The target was SarZ, an HTH-type transcriptional regulator from Bacillota: MIQKFNSEFKDNAANSLGFSFIKVYNAWHTLIKTKLRQYDLTHPQFIVLSTLAYLTQQNDEVNQVNISKHSDIDVMTVSVIIKNLEKSGFVVREVSKKDTRSKIIKLTQSGSDIINETLPVVEKVDQKFFSVLKDDKNKFNELLQLLILADRT

The starting design was a 79-residue minibinder: MPDFAAMSDAELRAEARRLFERFQAEVQGDDEAFENSDDAKEVWRALKGIPDEALRERILLIFEEVFDTAFDDWRRRRQ

A model of the two together, with the target as the first chain:
């Protein structure tokens, strides 16, 4: 299965799945960062904003733990990112009606505007980056999901 | 890695504050530092791995409360 992505005609370094994986990640991540920099957003800020936008459509209240679970970014880092997004005017923090010990996170109009503007930009980068896989793109995602599920054990 | 599930609330708050101080510079406006923090990723895996859902949720809430307070304190000291 994995050999479908790495032909064995042989380079010694190219045979490392882990090394290949980090190279692909670095290339993809650099493209995303470069596009988002034009909007003064970092990649983690984009992930948190897009996660918040998605969860807000699904739930009455969204807190930092909800964002952490969905994005799989640790709660320590999400907390810092949310504070920075608040300083930038993209989110506000309010006391939860359900539990006064916790805060909920809401998009401001500016936060909604910037995510609506940047989401298509990021999606286009993804489409272009993975297009070289052609018909194998769906299978590649299936293999990625398999690895993600195995990590949960 | 500490056994978070065995800690009292007081111990959890102290540990969360220590983690905040350790990670402070790594994530302030520098997203490359965030992505390279292996310690933060290890802590997150340990927290997610707590099998008792109610206990896990309580511990995560404590971490959130501590981090919120620690940022306010840190901001105040730098002004």
């Amino acid at each position: 299965m994995i050999q479908k992505f790495n032909s064995e005609f042989k380079d010694n370094a190219a045979n490392s799945l882990g090394f290949s994986f980090i190279k692909v990640y670095n290339a993809w991540h650099t493209l995303i960062k470069t596009k988002l920099r034009q909007y003064d957003l970092t990649h983690p800020q984009f992930i948190v904003l897009s996660t918040l936008a998605y969860l807000t459509q699904q739930n009455d209240e969204v807190n930092q733990v909800n964002i952490s679970k969905h994005s799989d970014i640790d709660v320590m880092t999400v907390s810092v990112i949310i504070k920075n997004l608040e300083k930038s005017g993209f989110v506000v923090r309010e006391v939860s009606k359900k539990d006064t010990r916790s805060k909920i996170i809401k998009l401001t109009q500016s936060g909604s505007d910037i995510i609506n503007e940047t989401l298509p930009v990021v999606e286009k980068v993804d489409q272009k980056f993975f297009s070289v896989l052609k018909d194998d793109k769906n299978k590649f995602n299936e293999l990625l999901q398999l690895l993600i599920l195995a990590d949960r054990t | 890695m500490p056994d978070f599930a065995a800690m009292s609330d007081a111990e959890l708050r102290a540990e969360a504050r220590r983690l905040f101080e350790r990670f402070q510079a790594e994530v302030q406006g520098d997203d490359e530092a965030f992505e390279n923090s292996d310690d933060a990723k290890e802590v997150w895996r340990a927290l997610k791995g707590i099998p008792d859902e109610a206990l896990r949720e309580r511990i995560l809430l404590i971490f959130e409360e501590v981090f919120d307070t620690a940022f306010d304190d840190w901001r105040r000291r730098r002004q």

The site lay mostly on helices. Target residues V75, M76 and V80 offered a nonpolar surface, bordered by charged residues such as K69, D72 and K83, and the binder met it with side chains from four helices. All structures and binding effects described here came from computer prediction, not from laboratory measurement.

## Variant 1

The binder changes E35Q, F63V and F67E came out far behind the starting design, our first incumbent, in the prediction. Binder E35 had hydrogen-bonded to target Y25 and H29, while the two phenylalanines had covered target V75, M76 and S79. The variant could not be placed reliably, perhaps because it offered less bulk and a new charge to a largely nonpolar patch.

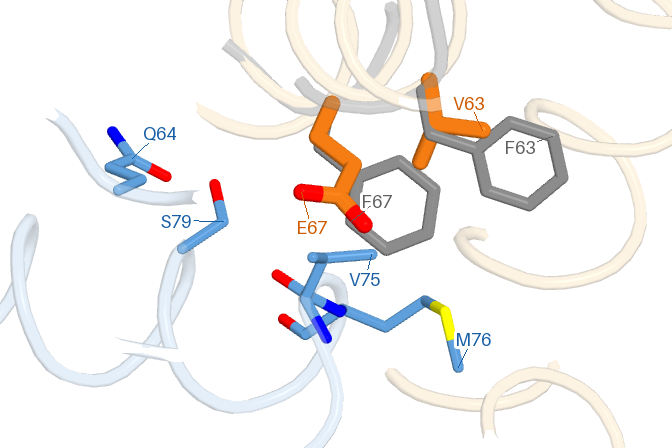
F67E and F63V overlaid on the incumbent's pose near target V75, M76 and S79, with old side chains gray, new ones orange and target residues blue. Each close-up shows one of several predicted models, with close polar atoms joined by dashes; the description keeps to bonds found in a majority of the models.

## Variant 2

E35R, F67R and F71I also finished far behind, with no dependable binding mode. Binder F71 had rested against target V80 and K83. Again charge replaced the ring at position 67, a plausible cause, though neither variant isolated it.

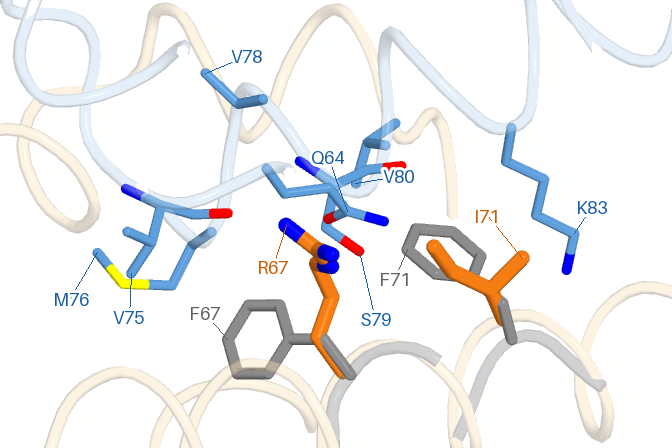
F67R and F71I overlaid on the incumbent's pose near target M76, S79, V80 and K83.

## Variant 3

W44N alone fell behind in the prediction. The tryptophan had spanned target S68, K69 and I73 through V75, and hydrogen-bonded to target D72. Asparagine was probably too small to cover that surface, and the binder's placement became uncertain.

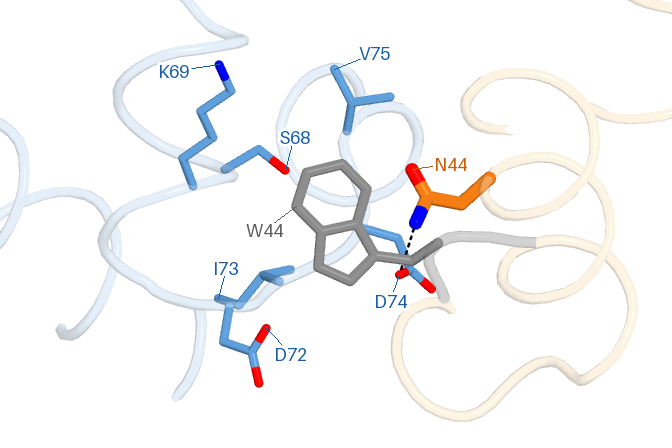
W44N beside target S68, K69 and D72 through V75.

## Variant 4

With F63A, the design came out behind. The ring had leaned on target V75, and without it no clear arrangement emerged. Alanine presumably left a gap in the nonpolar packing.

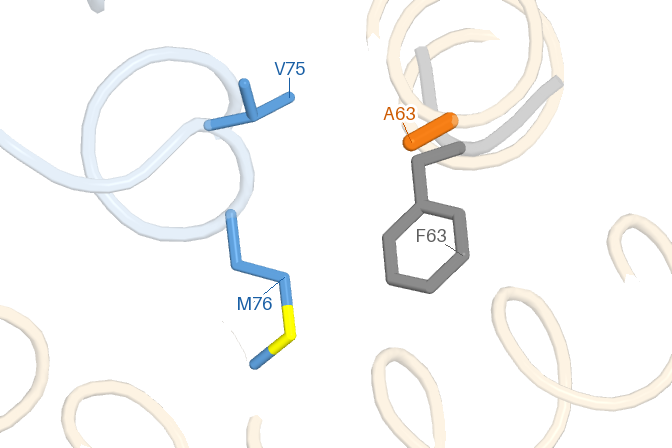
F63A near target V75 and M76.

## Variant 5

Together, Q28L, D31N and F71M trailed the incumbent. Binder Q28, in a loop, had lacked a regular partner, but D31 had hydrogen-bonded to target T42, and F71 had covered target V80 and K83. The new complex was too uncertain to show which change mattered.

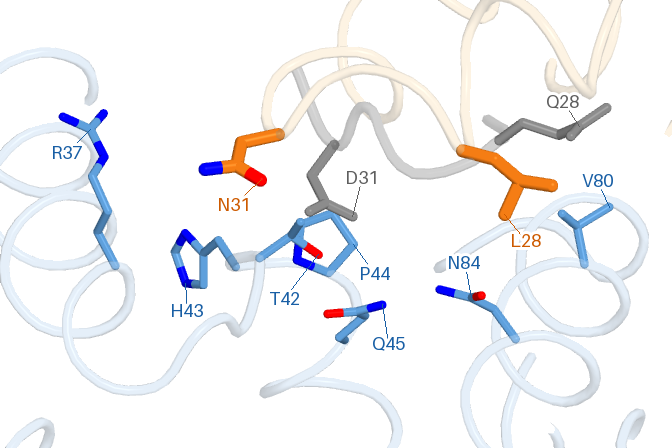
D31N and Q28L with target T42, Q45, V80 and N84.

## Variant 6

The prediction put E32D behind. Binder E32 had lain against target K33 in a salt bridge. Aspartate kept the charge but was one carbon shorter, so lost reach may explain why the binder found no settled position.

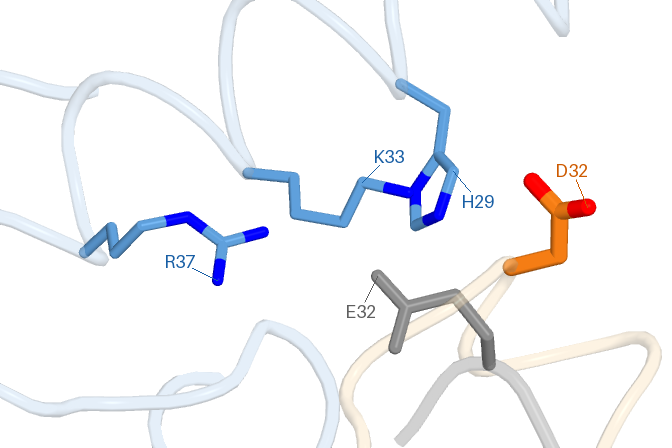
E32D near target H29, K33 and R37.

## Variant 7

R45Y with D72Y came out behind as well. Binder R45 had paired with target D151, while binder D72 had only grazed target K83. Tyrosine could not form salt bridges, a possible cost, but the new contacts were unresolved.

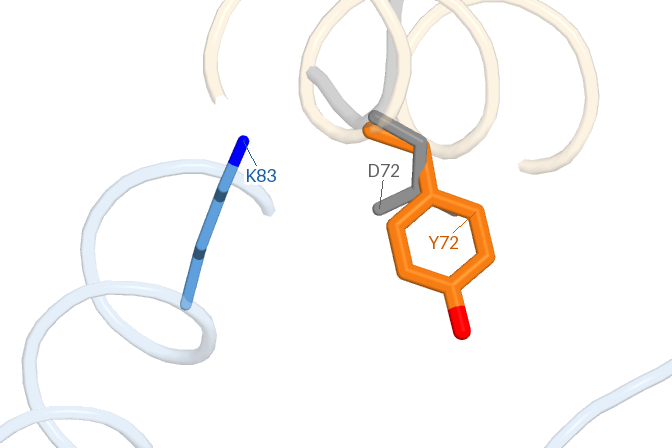
D72Y overlaid on the incumbent's pose beside target K83.

## Variant 8

L60V left the design behind in the prediction. On helix 4, the leucine had reached target V65 and V75. The shorter valine, also less suited to helices, may have fitted poorly; no trustworthy placement resulted.

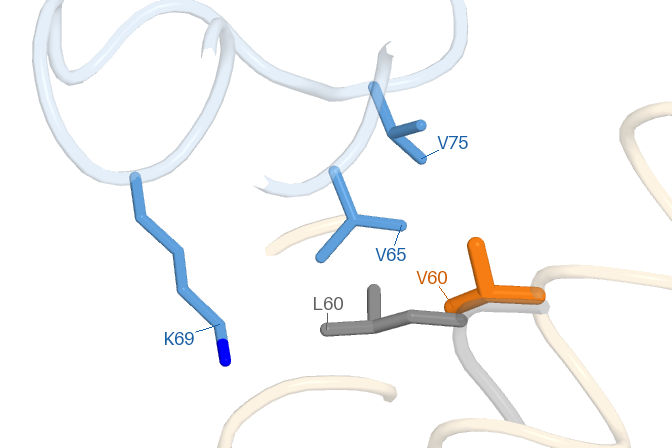
L60V near target V65, K69 and V75.

## Variant 9

V43K, K48R and R75D came out about level, so the incumbent stayed. Position 75 traded a like-charge neighbor, target K83, for a salt bridge to target K87. However, position 43 nearly lost target M76, and position 48 lost its bridge to target D72. The binder shifted, gaining and losing other contacts, and the effects may have cancelled.

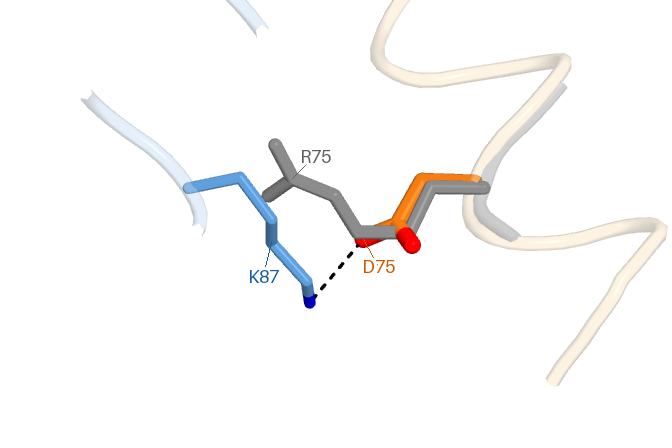
R75D beside target K87, with the old binder overlaid on the new pose.

## Variant 10

Pairing L60V with F71W landed behind the incumbent. The old residues had touched target V65, V75, V80 and K83; the new ones could not be located with confidence. Since L60V had trailed alone, this showed only that tryptophan did not rescue it.

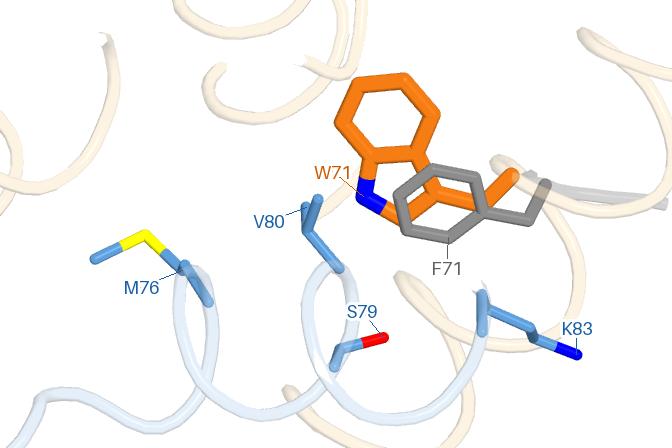
F71W near target M76, S79, V80 and K83.

## Variant 11

K48T and E57D ended behind in the prediction. The original residues had formed salt bridges with target D72 and K69, respectively. One change removed a charge and the other shortened a side chain, plausibly disturbing both pairs, although the resulting geometry was unclear.

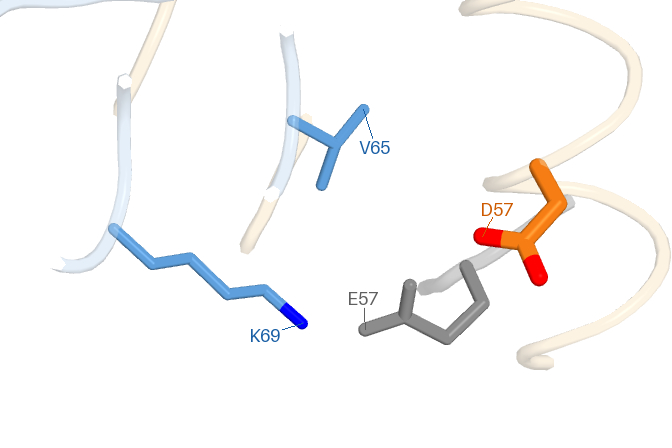
E57D near target V65 and K69.

## Variant 12

Q24L came out far ahead in the prediction and became the incumbent. On helix 1, the glutamine had made no consistent contact, and leucine itself only brushed target V80. Elsewhere, though, binder F20 settled onto target M76 and V80, and the backbone of binder G29 hydrogen-bonded to target N84. A nonpolar residue here may have helped seat the whole helix.

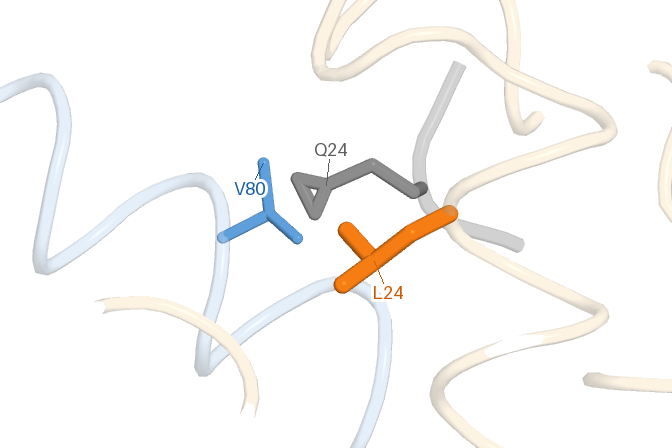
Q24L beside target V80.

## Variant 13

Added to that design, F34A and D39L moved ahead and were both kept. Binder F34 had touched target P44, T77 and I81; alanine retained T77 and added a backbone hydrogen bond to it. Binder L39 had no lasting partner, but E35 now met target P44, and A40 met target M76. Removing the ring may have allowed a closer approach, though neither change was tested alone.

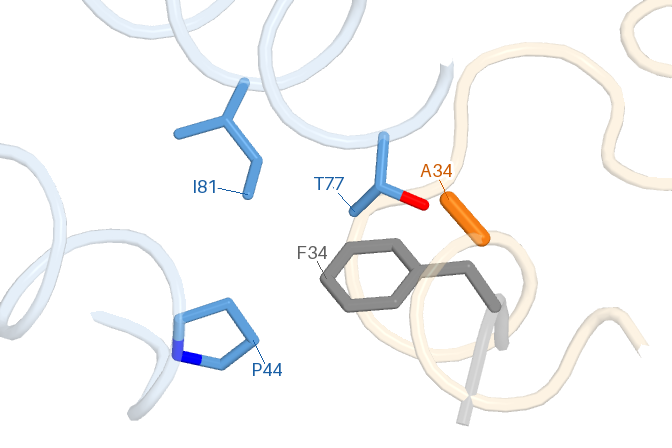
F34A near target P44, T77 and I81.

## Variant 14

R13Q, E35L and F71A fell behind the new incumbent. Glutamine removed a positive charge near target R101, and leucine extended its position's contact from target P44 to I73 and T77. Alanine, however, gave up target V80 and only skimmed S79 and K83, while binder D68 lost its bridge to K83. Those losses may have outweighed the gains.

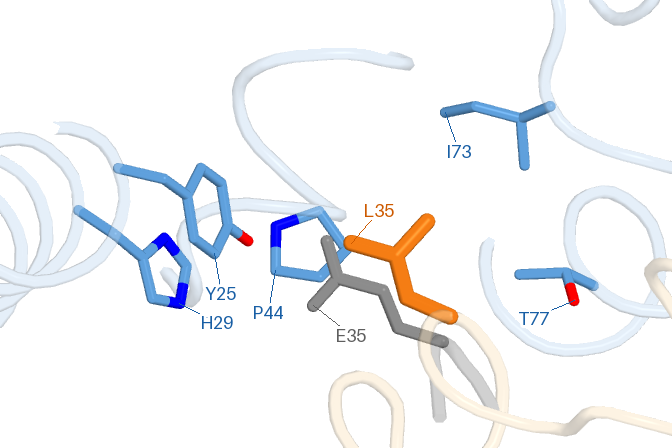
E35L among target Y25, H29, P44, I73 and T77.

## Variant 15

The prediction placed E32N, A40R and W44H behind. Position 32 still touched target T42, and position 40 exchanged target M76 for a salt bridge with target D74. Histidine preserved the hydrogen bond to target D72, but of the tryptophan's broad packing only D74 remained. As with W44N, reduced coverage was a likely cost.

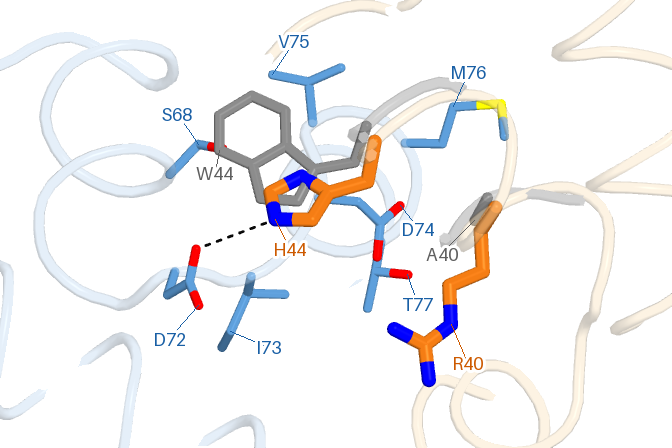
W44H and A40R near target S68 and D72 through T77.

## Variant 16

E35A, A40G and F71Y came out ahead and were carried forward. Alanine still met target P44, while glycine made only glancing contact with target D74 and M76, and binder L39 now lay against M76. Tyrosine kept the ring's contacts with target V80 and K83 and added a hydrogen bond to N84. That bond may have helped offset contacts lost by binder E64, but the credit belonged to the three changes jointly.

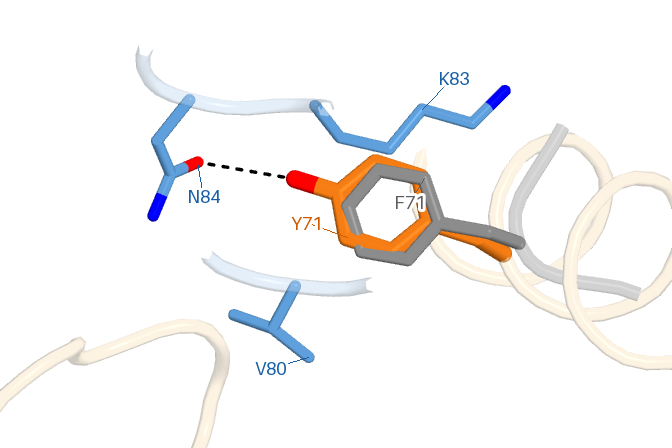
F71Y beside target V80, K83 and N84.

## What the predictions favored

The best design carried Q24L, F34A, E35A, D39L, A40G and F71Y, and finished far ahead of the start, with a confidently predicted interface: MPDFAAMSDAELRAEARRLFERFLAEVQGDDEAAANSDLGKEVWRALKGIPDEALRERILLIFEEVFDTAYDDWRRRRQ

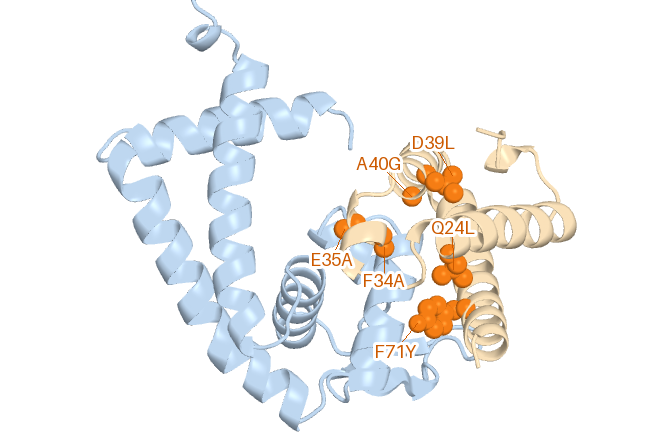
The final complex, with the target pale blue, the binder pale orange and side chains that differ from the start as orange spheres.

The predictions favored broad nonpolar coverage of target V75, M76 and V80, supplied by binder F20, F23, L39, V43, W44 and F67. They preferred tryptophan at binder position 44, leucine at 24 and 60, and phenylalanine at 63, although L24 and F63 were not among the final direct contacts. Every incumbent had phenylalanine or tyrosine at 71. Small residues suited 34, 35 and 40, at least in the combinations tried.

Around that center, the favored design matched charges: binder K48 with target D72, binder E57 with target K69, and binder D68 with target K83, R93 and K103. Binder D31, Y71 and the G29 backbone hydrogen-bonded to target N84.

For predicted binding, the clearest things to avoid were smaller side chains at binder positions 44, 60 and 63 and a shorter acid at 32. Charge at 67 was suspect too, though only tested alongside other changes. Variants that gained a salt bridge while giving up central packing did not come out ahead.